Substitutions in a minibinder against a bacterial nitrogenase-associated protein

The target was a bacterial nitrogenase-associated protein: MANVIFYEKPGCINNTKQKALLLEAGHQVDARSLLTTPWTPETLRPFFGCLPVAQWFNPTAPRVKSGEILPSELDEETALALMIAEPILIRRPLIQVDDIFKVGFDRENIKMWIGLNSAETTSQDLETCPRTM

The starting binder was: SEMSKKERKDLAKFLKVLDGYMAKMKKYKDDPKMRKKAKKEFHKEMRALPADSPEMQAIQNEMFAKFDAFDQ

Predicted structure:
């Protein structure tokens, strides 16, 4: 059981599912709007860890999708400045537990980190479950 | 406040229904008729599940939220 700070886009179905997975596993979730958080470089940078700058961006954001912003060409300082000005550019969710910060929701990583009680854990019918799920 | 064991079991059922809907939305990406049918089925199945507390009702209502293309 962990106290999870979860930065989401309100109304996003993927973020809603991710919160529900955390709640179902018995965690407490403090959901915050990523879009209205007053980000600074210092508060935002920790979530990205050692990831390349290209992996910090939401690939479906309009300016990324159109090619107006090319994440692979940005340095760290420029990327953070863009994200602070336009938080929709930030890859979602941002997750914090204690002093550990992560971006994105990888079920295996989250399970190993803090635990998930996935919908697939209760069935002897594992052979019918998609391995990609 | 922490969720009860019953609430977590009910939430697991919400997740199963949501997973089915999301799989159909992906499968029928280019088929508006089947996507509309899948949404109607989702509403029917989700509404049949218990949501006995305001917290569970809020989660259920969030799961009824429209799919946002920018969140994929």
């Amino acid at each position: 059981m962990a106290n999870v700070i979860f930065y989401e886009k309100p109304g996003c179905i993927n973020n809603t599912k991710q919160k529900a997975l955390l709640l179902e596993a018995g965690h407490q979730v403090d959901a915050r709007s990523l879009l209205t958080t007053p980000w600074t470089p210092e508060t935002l940078r920790p979530f990205f860890g050692c990831l390349p700058v290209a992996q910090w961006f939401n690939p479906t954001a309009p300016r990324v999708k159109s090619g107006e912003i090319l994440p692979s060409e940005l340095d760290e300082e420029t990327a953070l400045a863009l994200m602070i000005a336009e938080p929709i550019l930030i890859r979602r969710p941002l997750i914090q537990v204690d002093d550990i910060f992560k971006v994105g929701f990888d079920r295996e990583n989250i399970k190993m980190w803090i635990g998930l009680n996935s919908a697939e854990t209760t069935s002897q019918d594992l052979e019918t479950c998609p391995r990609t799920m | 406040s922490e969720m009860s064991k019953k609430e977590r079991k009910d939430l697991a059922k919400f997740l199963k229904v949501l997973d089915g809907y999301m799989a159909k939305m992906k499968k029928y990406k280019d088929d508006p008729k089947m996507r509309k049918k899948a949404k109607k089925e989702f509403h029917k199945e989700m509404r049949a599940l218990p949501a006995d507390s305001p917290e569970m009702q809020a989660i259920q209502n969030e799961m009824f939220a429209k799919f946002d293309a920018f969140d994929q």

All structures and effects described here were computed, by predicting complexes and comparing their interfaces, and none was measured.

The first design made the substitution L15->I in the binder's first helix, and predicted affinity rose sharply. Leucine had lain against target K17, A20, L21 and E24, and isoleucine kept all but K17. Binder R8 also reached target G26, while binder M3 slipped off target L23. The beta-branched side chain may have fitted the target helix better, though the contacts hardly explained so large a gain. This became the running best.

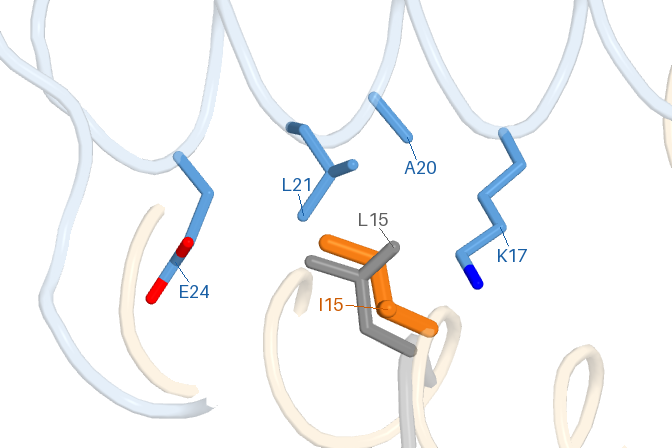
L15->I beside target K17, A20, L21 and E24, with the old side chain gray, the new one orange and target residues blue. Each close-up shows one of several predicted models, with close polar atoms joined by dashes; some don't hold up in repeat predictions, and the text doesn't count them.

Pairing E2->S with H43->K was predicted to weaken binding greatly. Binder E2 had only grazed target M1 and Q28, serine made no lasting contact, and position 43 had none with either side chain. Yet the binder shifted, bringing its F14 onto target T16 and A20 and taking its R8 and A12 off target E24. Neither substitution could be singled out, and both were dropped.

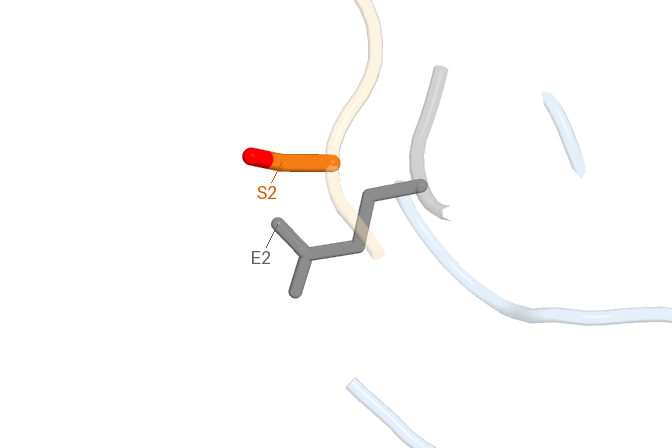
E2->S, with the old binder superposed on the new pose and no target residue near enough to draw.

With D71->S, in the binder's C-terminal tail, predicted affinity fell steeply. Aspartate had brushed target N14 and T60, whereas serine brushed target K9. The binder moved, losing the salt bridge from its D68 to target K9 and the contact of its F67 with target T16. Those indirect losses may have been the main cost.

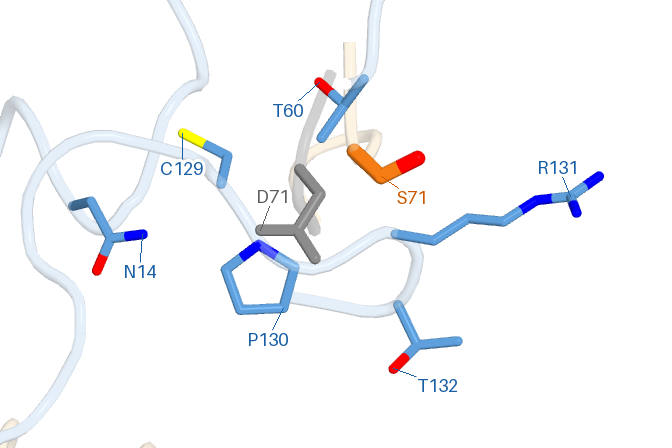
D71->S with target N14, T60 and C129 through T132.

F67->Y, in the binder's third helix, made binding less likely, by the model. Phenylalanine had rested on target G11, I13 and T16, but tyrosine held no stable contact, and the bridge from binder D68 to target K9 broke. The added hydroxyl was probably hard to accommodate where a nonpolar ring had fitted.

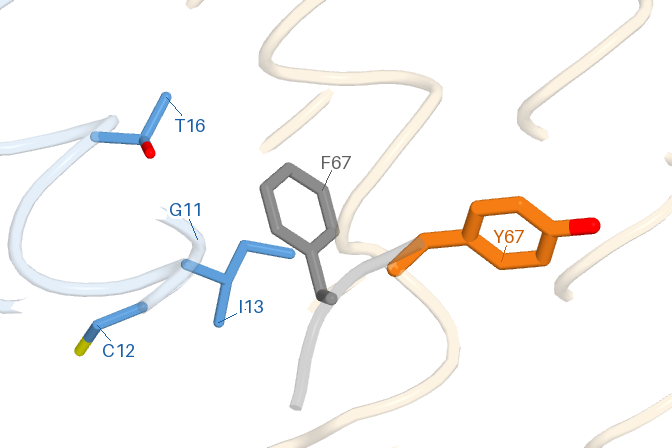
F67->Y with target G11, C12, I13 and T16.

The next design combined E2->S with A51->P and was predicted to bind far more weakly. The model could not place the binder reliably, so there were no new contacts to read. Binder E2 had lightly touched target M1 and Q28, and binder A51 had sat in a loop without a steady partner. Proline might have strained that loop, but its effect was not isolated.

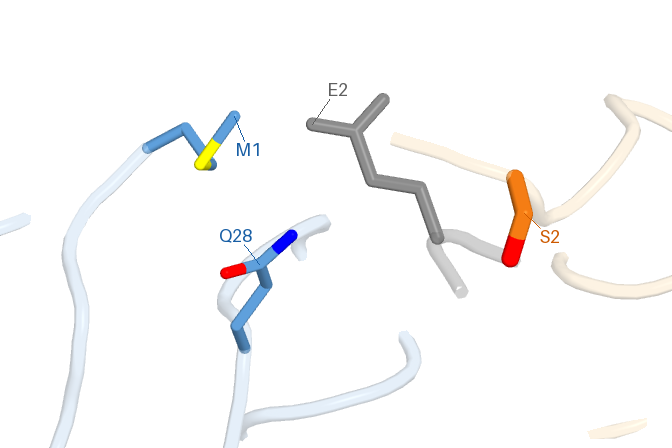
E2->S near target M1 and Q28, with the variant superposed on the earlier pose.

At the binder's C-terminus, Q72->Y lowered predicted affinity substantially. Glutamine had skimmed target T60 and R92, while tyrosine found no regular partner. In the altered pose, binder K66 took over from binder F67 against target G11, and binder D68 lost target K9. The ring apparently offered nothing to offset that rearrangement.

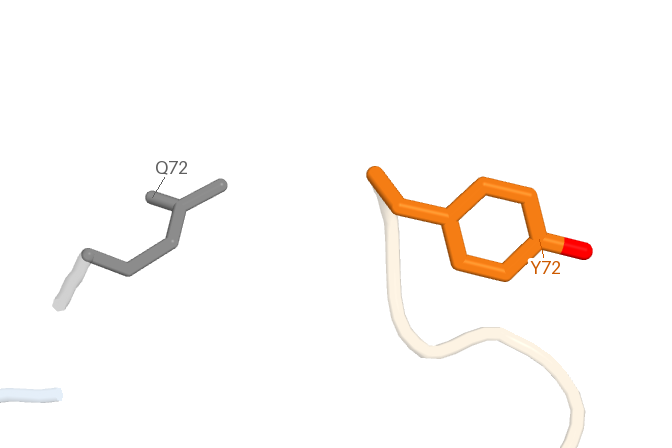
Q72->Y, with the old binder overlaid on the new pose and no target residue within drawing range.

L11->Y left the design much less likely to bind, by the model. Binder L11 had nestled against target A20, L23 and E24, and with tyrosine no dependable docking emerged. A long aromatic side chain was probably too bulky for this meeting of helices.

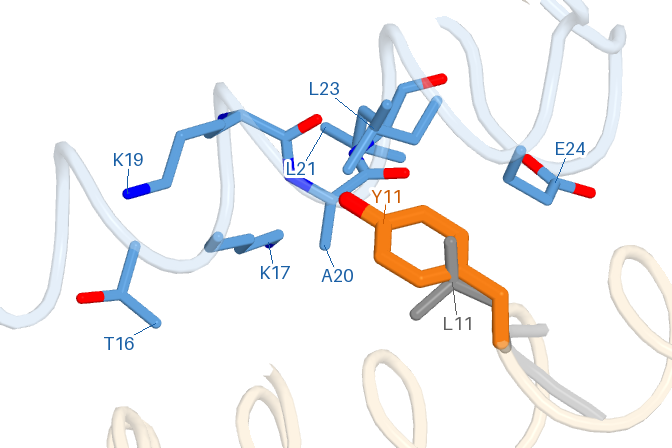
L11->Y overlaid on the earlier pose, with target residues including A20, L23 and E24.

Together, M22->S and M63->F caused a large fall in predicted affinity. Binder M22 had covered target I13, N14 and K17, and binder M63 had met target T16, but the variant's placement was uncertain. Serine may have removed useful nonpolar surface, phenylalanine may have crowded the interface, or both.

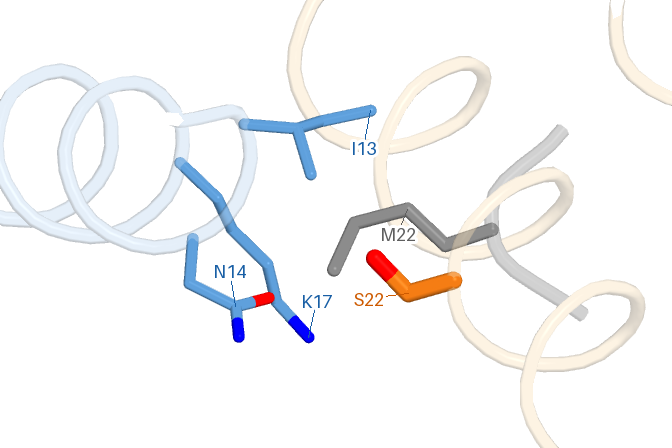
M22->S with target I13, N14 and K17.

The substitution F70->A was predicted to weaken binding severely. Binder F70 had only glanced off target I13 and N14, but with alanine that touch vanished and the binder moved. Its F67 left target G11 and T16, its M63 left target T16, and its K66 came against target G11. The ring may therefore have braced its neighbours despite making little contact itself.

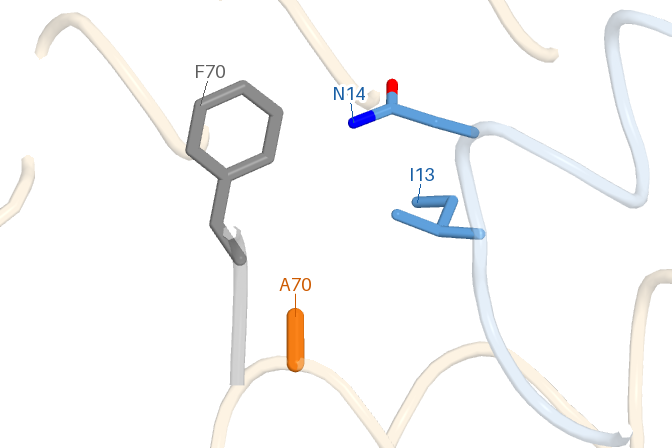
F70->A with target I13 and N14.

R8->K left predicted affinity about the same. Binder R8 had lain along target E24 and G26, which lysine scarcely reached, and binder A12 also lost target E24. Other contacts may have compensated: binder M3 met target L23, and binder D71 touched target C12 and made a backbone hydrogen bond with target N14. The running best still carried only L15->I.

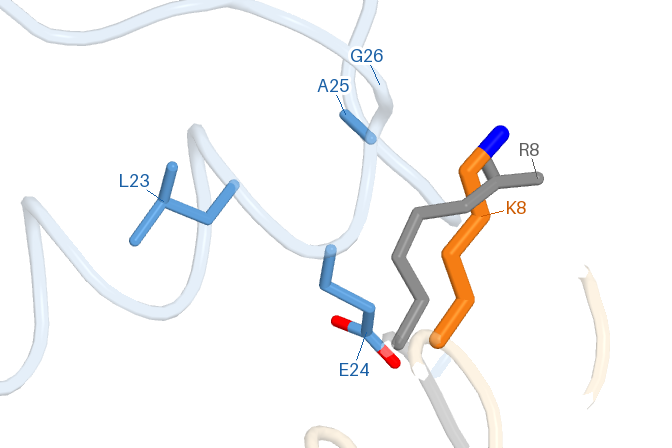
R8->K with target L23, E24, A25 and G26.

Near the binder's N-terminus, E2->P and M3->L were jointly predicted to strengthen binding. Marginal contacts became firmer ones, with proline against target Q28 and leucine against target L23. Proline may have stiffened the loop while leucine supplied a good hydrophobic match, but their contributions could not be separated. Both joined L15->I in the running best.

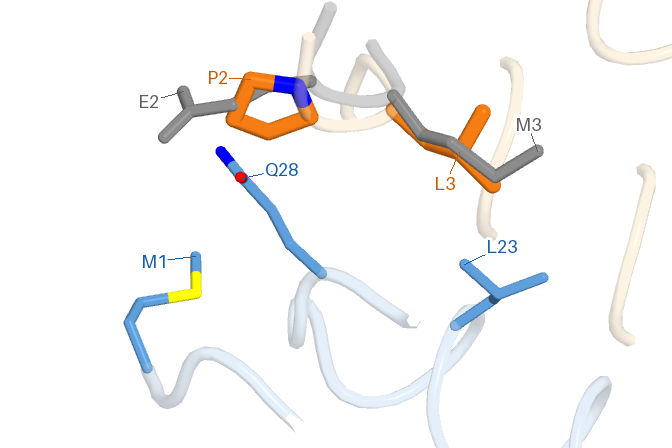
E2->P and M3->L with target M1, L23 and Q28.

F67->Y was tried on this new background, and predicted affinity dropped sharply. Binder F67 had spanned target G11, C12, I13 and T16, whereas the tyrosine variant could not be docked with confidence. As before, the site seemed intolerant of a hydroxyl on the ring.

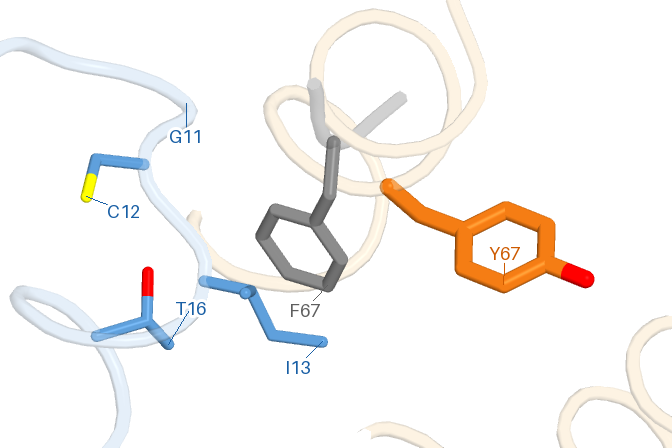
F67->Y superposed on the earlier pose, with target G11, C12, I13 and T16.

By the model, D68->S made binding far less likely. Binder D68 had formed the salt bridge with target K9, and with serine the binder had no well-defined placement. A short, neutral side chain cannot supply that charge pair, which may have helped to locate the end of the third helix.

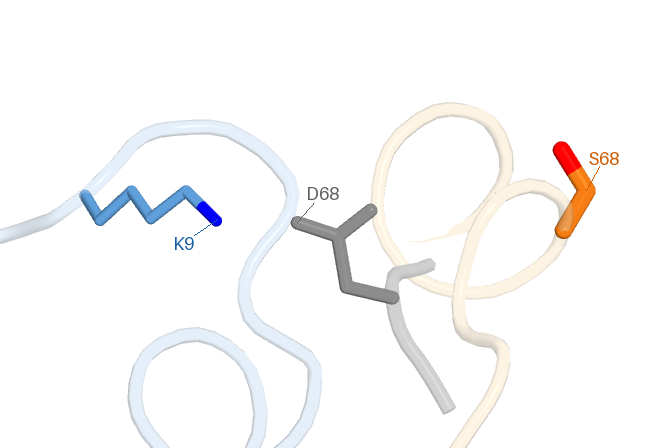
D68->S overlaid on the earlier pose, with target K9.

A large loss of predicted affinity followed M22->Q. Methionine had packed against target I13, N14 and K17; glutamine kept I13 and hydrogen-bonded to N14 and K17. The binder shifted, however, and its P2 lost target Q28 while its F67 lost target G11 and C12. An amide must shed water to make such bonds, so they were plausibly a poor exchange for nonpolar packing.

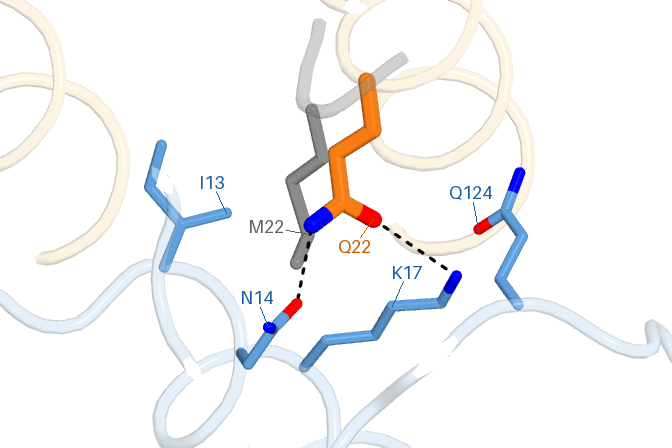
M22->Q with target I13, N14, K17 and Q124.

K66->A, in the binder's third helix, raised predicted affinity. Lysine had just reached target G11, whereas alanine sat against target I13 and T16. The binder resettled, bringing its F70 onto target I13, although its Y21, M22 and M63 gave up target I13, N14 and T16, respectively. Replacing a long, charged side chain with a methyl group probably let this part of the helix approach more closely. The substitution was carried into the running best.

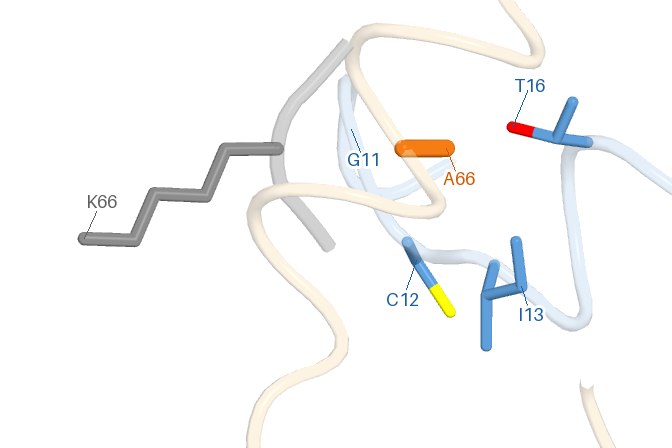
K66->A with target G11, C12, I13 and T16, the old binder superposed on the new pose.

The design with P2->L and A12->R showed essentially no change in predicted affinity. Leucine kept proline's contact with target Q28 and added target M1. Arginine kept alanine's contact with target E24 and formed a salt bridge to it. Perhaps the cost of ordering more flexible residues cancelled these additions. Neither was retained.

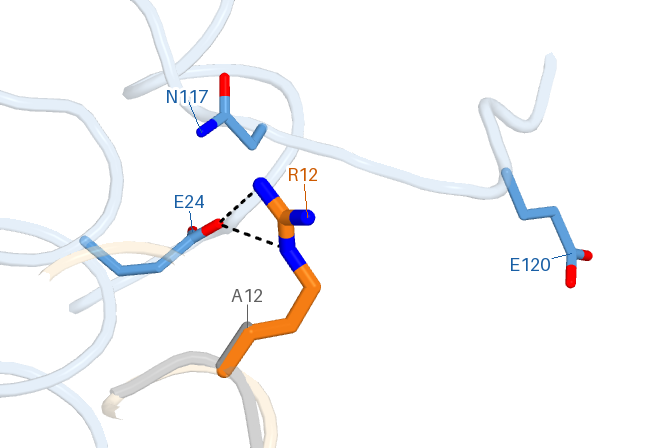
A12->R with target E24, N117 and E120.

Combining R8->M with E62->K was predicted to weaken binding greatly, and the complex became uncertain. Binder R8 had hydrogen-bonded to the backbone of target E24 and A25, which a methionine side chain cannot do. Binder E62 had touched target T16 and paired with target K19, though it also lay near the like-charged target E8. Lysine could have relieved that repulsion only to meet another at K19. Either substitution might have caused the loss.

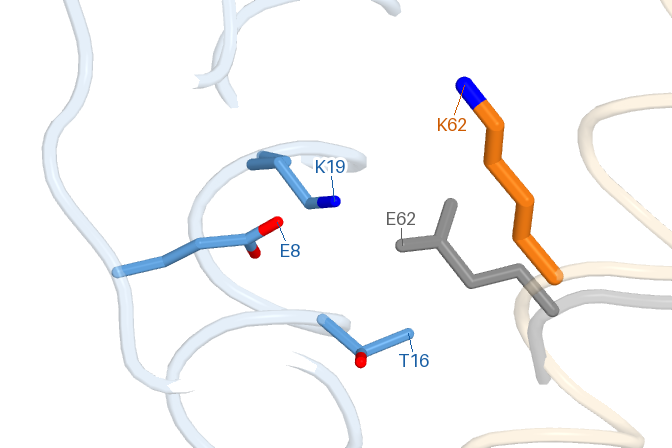
E62->K superposed on the earlier pose, with target E8, T16 and K19.

With S1->G and D19->E, the design was about as likely to bind as the running best, by the model. Glycine lost serine's faint contact with target Q28. Glutamate preserved aspartate's salt bridge to target K17 and added one to target R107, but charge pairs often yield little where water competes for them. The running best was unchanged.

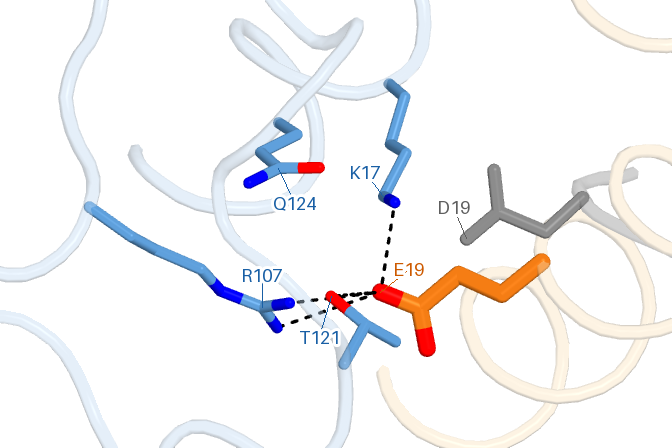
D19->E with target K17, R107, T121 and Q124.

The best design overall carried E2->P, M3->L, L15->I and K66->A, and was predicted to bind far more strongly than the start: SPLSKKERKDLAKFIKVLDGYMAKMKKYKDDPKMRKKAKKEFHKEMRALPADSPEMQAIQNEMFAAFDAFDQ

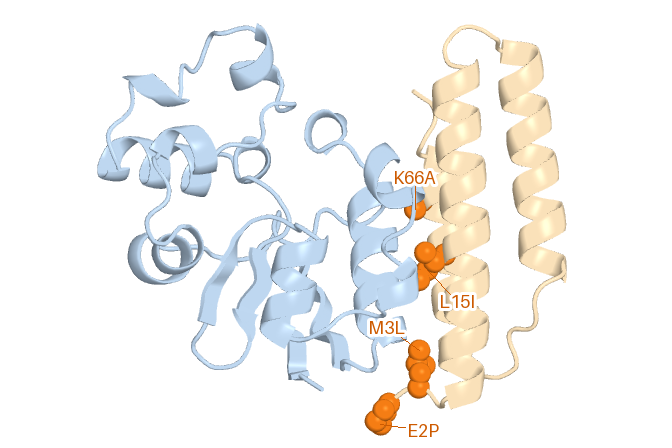
The whole final complex, with the target pale blue, the binder pale orange and side chains that differ from the start as orange spheres.

The predictions favored a binder that laid well-fitting nonpolar side chains along the target's helical surface from I13 to E24. On the binder's first helix, that meant leucine at 11 and isoleucine at 15 around target A20, with leucine at 18 and methionine at 22 reaching target I13. Further along the binder, a small alanine at 66 and phenylalanines at 67 and 70 converged on that same isoleucine. At the N-terminus, proline at 2 and leucine at 3 were favored as a pair, against target Q28 and L23.

Around this core, the favored design kept binder R8 against the backbone of target E24 and A25, although lysine had served about equally in an earlier background. It also kept acids at binder 19 and 62, facing target K17 and K19. Aspartate was strongly preferred to serine at binder 68 and 71, even though neither made a steady contact in the final model.

The predictions argued against tyrosine at binder 11, 67 or 72, a polar replacement for binder M22, and removal of the ring at binder 70. Designs that added salt bridges brought no clear benefit, and the gains in predicted affinity all came with compact nonpolar side chains.